Designing a minibinder against steroid Delta-isomerase

The target was steroid Delta-isomerase from Actinomadura.

Target sequence: MPDHVHMKNVLRRYVELFNAGDPAAVADLYADDAVIEDPVGKPPVTGRAAIEEFYTAAMSSGVRLALVGEPRASYADRAAMAFTARLPGLLIEGIEVMTFDEDGRVARMEAFWGPDDFGHPTGE

Starting binder sequence: SAEFYERQLDKAFNRFKDAGVEDVPLIPKGKEYKFDLVTGSRYFFLGVAVRVGESLEKELGPNFPEEIFMKVLDKELDKALDKAIEEHRAQ

This is the structural model for those sequences.
């Protein structure tokens, strides 16, 4: 079973690597046959090569990710975080769950966000 | 506003689909890449949104009103889609 600390650290590293603009490094977190559902309900992305292409597209937009609070993990093979995707004038709020394989790589990622999770950052 | 953003995502997807664009062009790291319709249209839209937001932030400061952002984004997305589709047809 993957360790709680490892799973939480992968979620933190995922955010850091995404913001660094390195799609290969993000894809390296995943198992070779991993599946992404982002968001859940849209066509899944399967396999290391397709996942790297997915993150290449995502990073091309210029949005930035941030953790909301700390990642959470429990007694199984999954960990979750709340996150934001931000650009000037737009904030998208979501939840992401990663399921890990026995080697500690991400076997499945599920992101939860929909039309009512788009918002305008309120004034400070 | 949720309805607005859903419409913009749908607009990008449907405009490319209806024009027969199956590989949406994006320009990460100064090199053009082409992506499937679902992934490509989403990040095409978000790329326009980033550019609009950065322009408004520069012009109006970081706390510009959402109403202005929505109006400018709607207009700029139409312009970007028109251009991308025109470029596709020129091939």
């Amino acid at each position: 079973m993957p360790d709680h600390v490892h799973m939480k650290n992968v979620l933190r590293r995922y955010v850091e690597l995404f913001n660094a603009g390195d799609p290969a490094a993000v894809a390296d977190l995943y198992a070779d046959d991993a599946v992404i559902e982002d968001p859940v309900g849209k066509p899944p992305v399967t396999g290391r090569a397709a996942i790297e292409e997915f993150y290449t597209a995502a990073m091309s937009s210029g949005v930035r990710l941030a953790l909301v609070g700390e990642p959470r993990a429990s007694y199984a093979d999954r960990a979750a975080m709340a996150f934001t995707a931000r650009l000037p004038g737009l904030l998208i709020e979501g939840i992401e769950v990663m399921t890990f394989d026995e080697d500690g790589r991400v076997a499945r990622m599920e992101a939860f966000w929909g039309p009512d999770d788009f918002g305008h950052p309120t004034g400070e | 506003s949720a309805e607005f953003y859903e419409r913009q995502l749908d607009k990008a997807f449907n405009r490319f689909k209806d024009a027969g664009v199956e590989d949406v062009p994006l320009i990460p790291k100064g090199k053009e890449y082409k992506f499937d319709l679902v992934t490509g249209s989403r990040y095409f839209f978000l790329g326009v949104a980033v550019r609009v937001g950065e322009s408004l932030e520069k012009e109006l400061g970081p706390n510009f009103p959402e109403e202005i952002f929505m109006k400018v984004l709607d207009k700029e997305l139409d312009k970007a889609l028109d251009k991308a589709i025109e470029e596709h047809r020129a091939q």

All structures and changes in binding were computed predictions, not measurements.

1. For this binder, F35->A/V50->G was predicted to help binding. In strand 2, F35 had rested against target E53, T56 and A57, and in helix 2, V50 had met target G62 and L87. Their small replacements only grazed the target, while binder L46 gained a contact with target L87. Removing bulk may have let the surfaces settle differently, though neither edit was tested alone. This variant became the current lead.

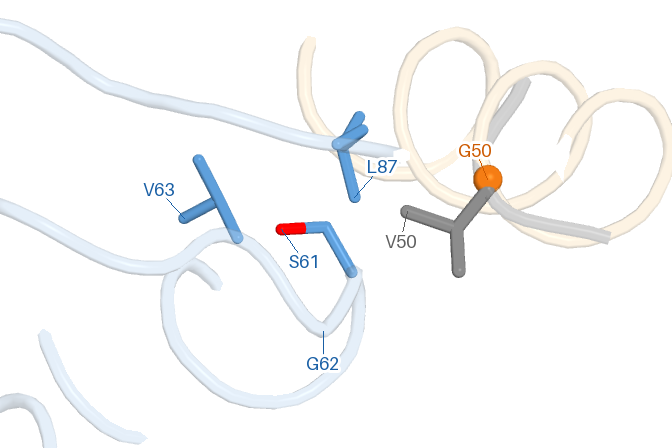
V50->G is shown with target S61, G62, V63 and L87, the old side chain in gray, the new residue in orange and the target residues in blue. Dashes in these pictures mark polar contacts in a single prediction; the discussion ignores those that don't recur across predictions.

2. With L9->F/E57->V, the modelled complex seemed more loosely bound than the current lead. In helix 1, F9 kept the leucine's contact with target F118 and added W113, while position 57 in helix 2 still only brushed target P88. Binder V38 lost touch with target K42. The ring may have fitted less well despite its reach, and the pair was dropped.

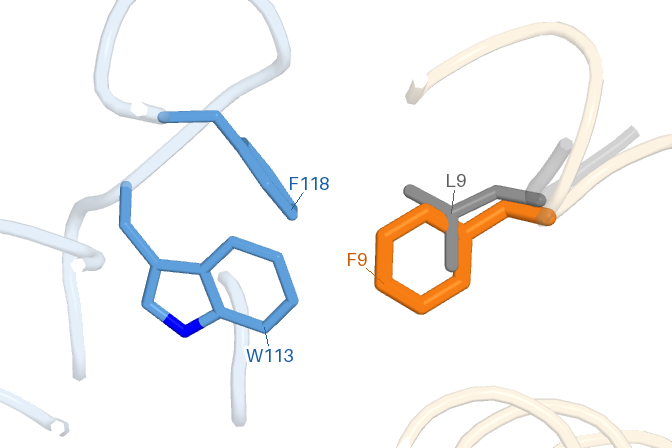
L9->F is shown beside target W113 and F118.

3. Consider E6->K/L9->I/F64->V, which greatly worsened predicted binding. The two helix 1 positions kept their target partners, P115 and F118. In the loop before helix 3, V64 retained a backbone hydrogen bond to target H120 but lost the ring's packing against G89 and H120, and binder F69 left target L90. Valine was plausibly too short for this patch, although the other edits may have contributed.

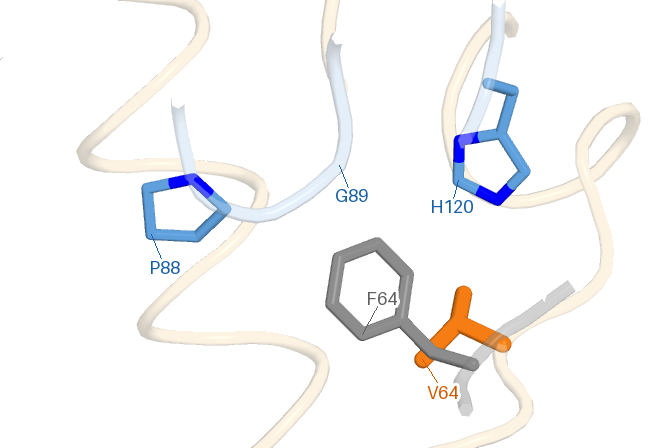
F64->V is shown with target P88, G89 and H120.

4. As for D36->P, the binder was predicted to bind about as well as before. Neither aspartate nor proline made a lasting target contact from this strand 2 position, which probably explained the tolerance. Binder F69 picked up target H120 without evident benefit, and the current lead stayed unchanged.

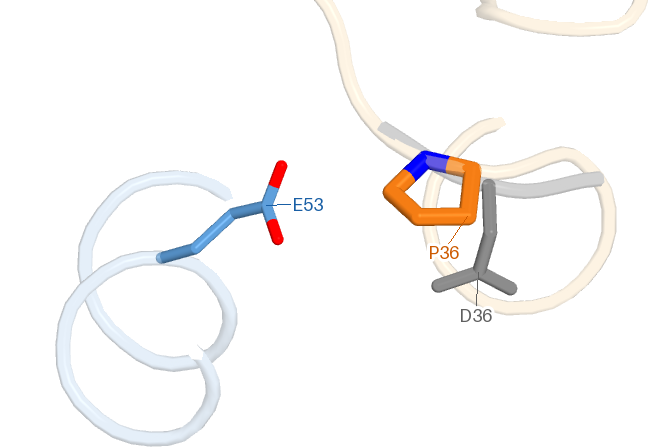
D36->P is shown near target E53.

5. A2->R/Y43->P/E54->A was unfavorable for predicted binding. In helix 1, R2 added target P115 to the existing D116 contact. In helix 2, P43 still met target A57 and A58, and position 54 remained at the fringe of target P88. These contacts did not explain the loss, but proline lacks a backbone amide hydrogen and may have strained the helix.

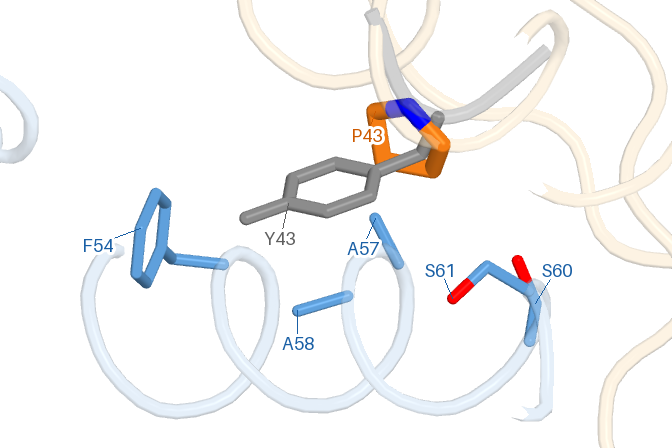
Y43->P is shown with target F54, A57, A58, S60 and S61.

6. The E6->H/R42->G mutant was expected to bind far less avidly than the current lead. H6 preserved the contact with target P115. From helix 2, R42 had hydrogen-bonded to the backbone of target D38 and lain against W113, and glycine did neither. Losing that long side chain, a hydrogen-bond donor and packing surface in one, was the likely cause, though it was not isolated.

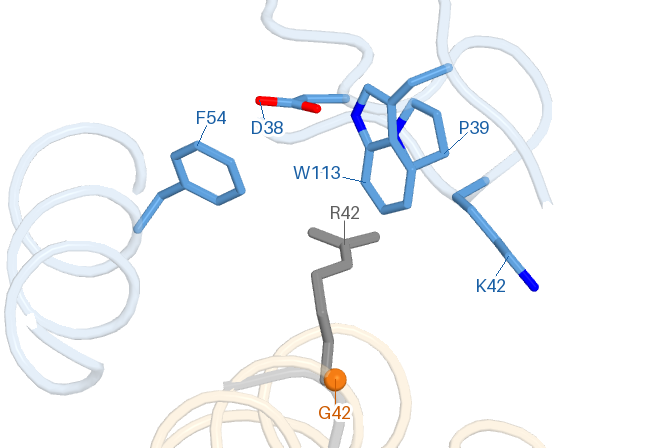
R42->G is shown with target D38, P39, K42, F54 and W113.

7. For this binder, L9->Y was predicted to hinder binding. Leucine had nestled against target F118, whereas tyrosine found no stable partner, and binder V38 slipped off target K42. This single edit suggested that the site suited a compact aliphatic side chain better than a large ring with a polar tip.

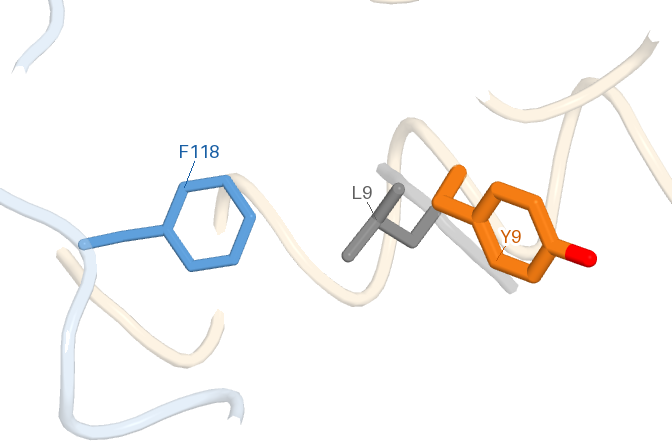
L9->Y is shown beside target F118.

8. With D23->R/Y33->V/D36->P, the modelled complex seemed more tightly bound. In strand 1, D23 had lacked a steady partner, but the longer, positive R23 formed a salt bridge with target E53. In strand 2, V33 kept the tyrosine's contact with target T56 and P36 skimmed E53, while elsewhere binder F69 gained target H120. Since D36->P alone had been neutral, the salt bridge was a plausible explanation, though V33 may also have mattered. All three edits entered the current lead.

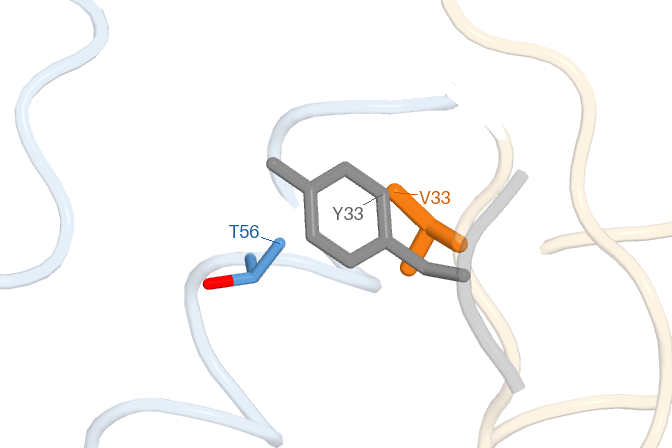
Y33->V is shown beside target T56.

9. Consider A2->S/Y5->F, which sharply worsened predicted binding. In helix 1, S2 gave up the alanine's contact with target D116 and only brushed P115 and F118. F5 lacked the tyrosine hydroxyl but still lay against target L90 and F118. Binder V38 and F69 lost target K42 and H120, respectively. These scattered changes did not clearly account for so large a drop or identify the responsible edit.

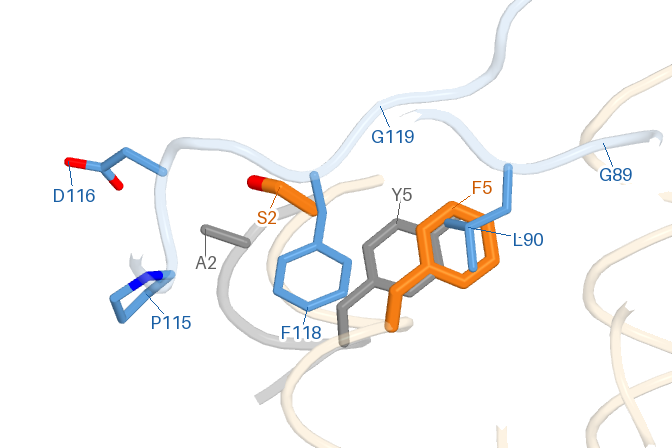
Y5->F and A2->S are shown with target L90, P115, D116 and F118.

10. As for V38->E/E66->K, predicted binding ended up about where it had been. In helix 2, E38 kept the valine's contacts with target K42 and P43 and added a salt bridge to that lysine. In helix 3, K66 still touched target H120 but lost its backbone hydrogen bond, and binder L46 left target I92. Gains and losses may have cancelled, and neither edit was kept.

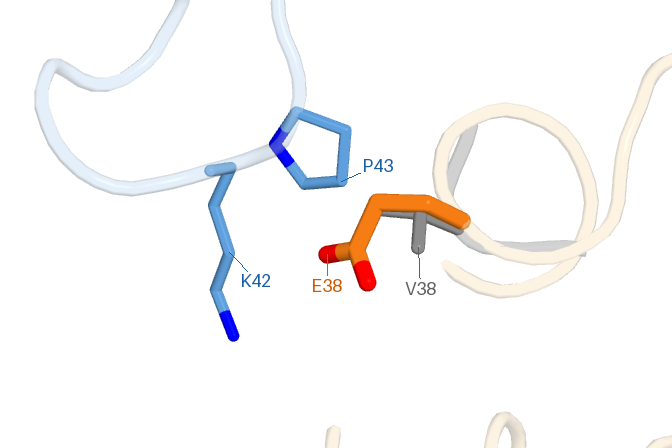
V38->E is shown with target K42 and P43.

11. E3->S/Y5->W/F64->Y was neutral for predicted binding. Position 3 in helix 1 had no lasting target contact either way. W5 held on to target L90 and F118 and also reached P115, while Y64 kept the packing and backbone hydrogen bond with target H120 but lost G89. Both sites apparently accepted these larger aromatics, but the current lead was retained.

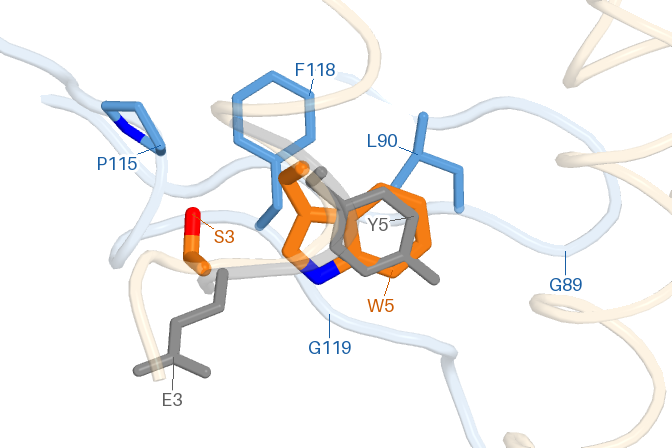
Y5->W and E3->S are shown with target L90, P115 and F118.

12. The L26->F/V38->F mutant was expected to bind less avidly than the current lead. In strand 1, F26 added target S60 to the leucine's contact with A57, and F38 added target P39 to K42 and P43. Binder Y43 gained target F54, but binder L46 lost target I92. The added bulk may have disturbed the fit nearby, so broader contact was no guarantee of improvement.

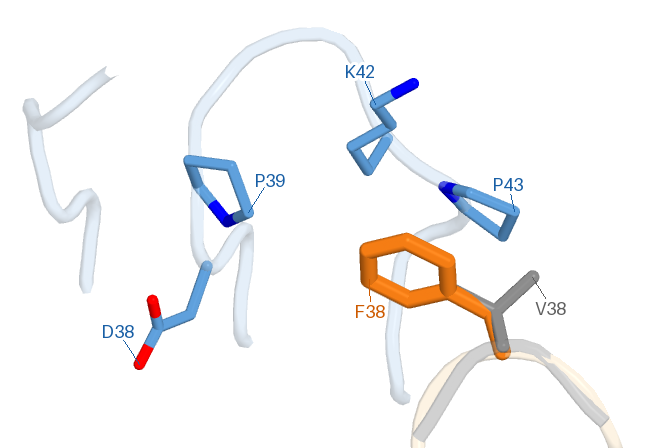
V38->F is shown with target D38, P39, K42 and P43.

13. For this binder, Y5->F/L26->F/F64->Q was predicted to hinder binding severely. Y5 had contacted target L90 and F118, L26 target A57, and F64 target G89 and H120. The variant could not be placed reliably on the target, so its contacts were unknown. The first two edits had each appeared in a poorer variant, and trading an aromatic ring for polar glutamine may have compounded the cost.

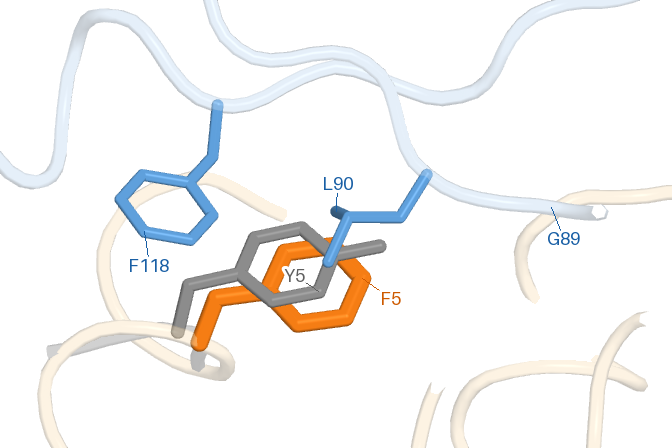
Y5->F is shown with target G89, L90 and F118, the variant overlaid on the earlier design's pose.

14. With A2->T, the modelled complex seemed about as tightly bound as the current lead. Threonine kept the alanine's contact with target D116 and also met P115. The start of helix 1 apparently had room for a slightly larger side chain without profiting from it, and alanine stayed.

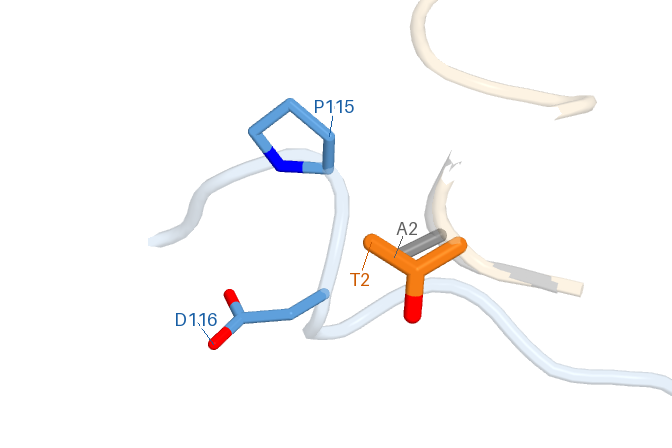
A2->T is shown beside target P115 and D116.

15. Consider A35->L/F64->L, which made predicted binding much worse. A35 had only grazed target A57, whereas L35 pressed against target F54, and neighboring binder V33 shifted from target T56 to E53. L64 kept the backbone hydrogen bond to target H120 but leaned on P88 instead of G89 and H120. Either crowding at strand 2 or loss of the loop's ring could have been responsible.

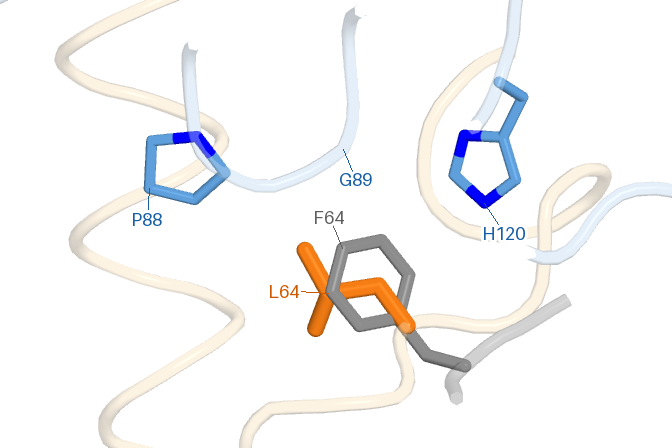
F64->L is shown with target P88, G89 and H120.

16. As for Y5->R/F64->E/F69->D, the binder was predicted to bind far worse. Y5 had covered target L90 and F118, while F64 and the helix 3 residue F69 had shared target G89 and H120. No dependable arrangement of the complex emerged. Swapping three rings for charged groups, which are costly to remove from water, probably dismantled this packing surface.

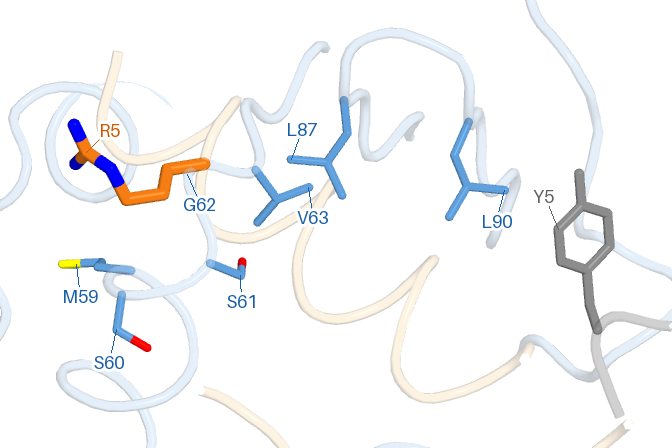
Y5->R is shown with target M59 through V63, L87 and L90, the variant overlaid on the earlier design's pose.

17. P28->F was favorable for predicted binding. In the current lead, this strand 1 proline had rested only on target S60, whereas phenylalanine spread across target P23, T56, M59 and S60. Next door, binder K29 gained a hydrogen bond to the backbone of target G21. The gain belonged to this single edit, probably because the ring covered a partly nonpolar patch that proline could not span. F28 joined the current lead.

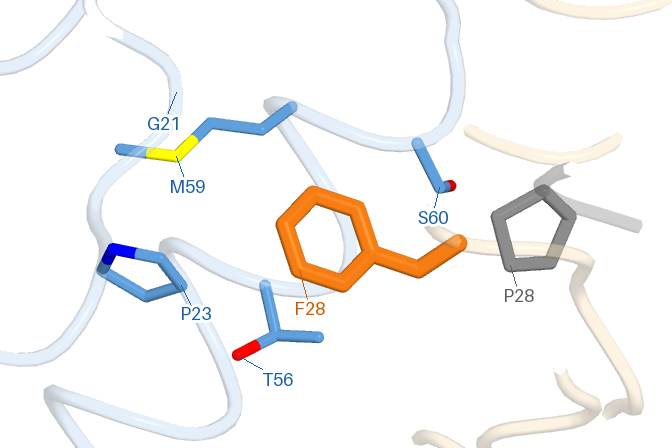
P28->F is shown with target G21, P23, T56, M59 and S60.

18. The A35->K/R42->L mutant was expected to bind less avidly than the current lead. K35 lay against target E53, T56 and A57, where alanine had made only glancing contact, and binder V33 lost target T56. L42 still met target W113 but could not donate the arginine's hydrogen bond to the backbone of target D38. The missing bond, renewed bulk at position 35, or both may have caused the decline.

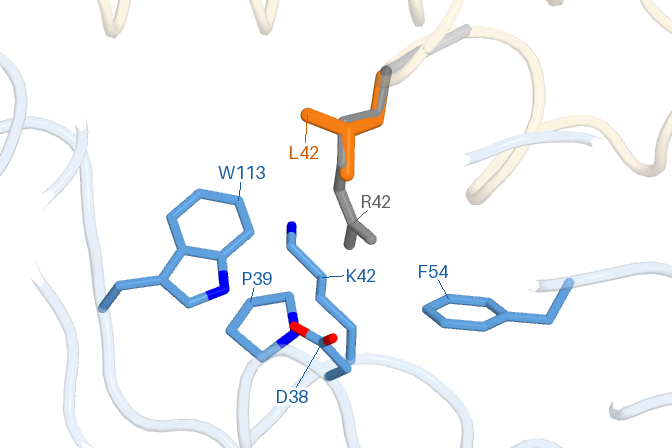
R42->L is shown with target D38, P39, K42, F54 and W113.

19. For this binder, A2->S/Y5->W/I27->K was predicted to be binding-neutral. S2 kept target P115 and D116, W5 kept target L90 and F118, and position 27 in strand 1 still only skimmed target S60. The edits were not adopted. The tolerance of serine here hinted that Y5->F had been the costlier edit in variant 9, although the surrounding sequences differed.

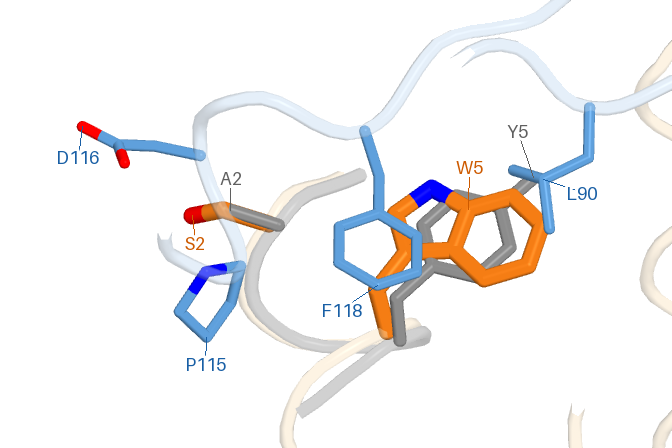
Y5->W and A2->S are shown with target L90, P115, D116 and F118.

The best design overall was variant 17, which carried D23->R/P28->F/Y33->V/F35->A/D36->P/V50->G. It had a confidently modelled interface and was predicted to bind far better than the starting binder.

Final binder sequence: SAEFYERQLDKAFNRFKDAGVERVPLIFKGKEVKAPLVTGSRYFFLGVAGRVGESLEKELGPNFPEEIFMKVLDKELDKALDKAIEEHRAQ

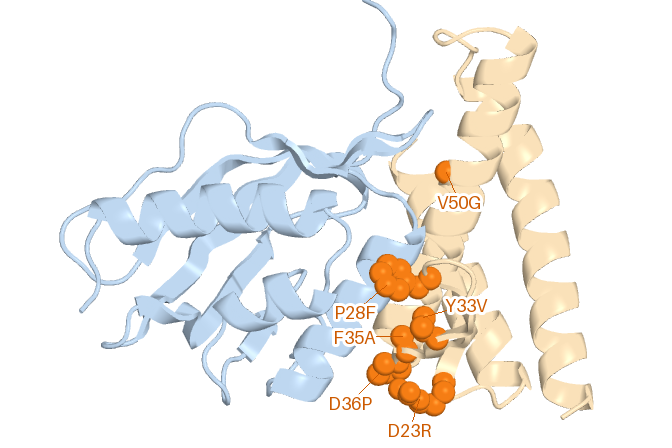
The whole final complex is shown with the target in pale blue, the binder in pale orange and the side chains that differ from the start as orange spheres.

Along the target helix running from E53 to S61, the predictions favored an aromatic ring at binder position 28, the only improvement traced to a single edit. Binder L26, V33, T39 and Y43 supplied further packing there. An arginine at binder position 23 facing target E53, and small residues at binder positions 35 and 50, were also favored, though only as parts of combined edits.

Elsewhere, the predictions favored keeping binder R42, which both hydrogen-bonded to the backbone of target D38 and lay against W113. Against target F118, they favored leucine at binder position 9 and tyrosine or tryptophan at position 5. Near target G89 and H120, they favored phenylalanine or tyrosine at binder position 64, alongside binder F69. Every variant without a ring at 64 fared far worse, although each carried other edits.

The predictions therefore argued against rings at binder position 9 and, less directly, against shortening R42, placing proline at 43, enlarging 35, putting phenylalanine at 5 or at both 26 and 38, and replacing the aromatic contacts with charges. They favored side chains matched in size and chemistry to each patch over simply making more contact.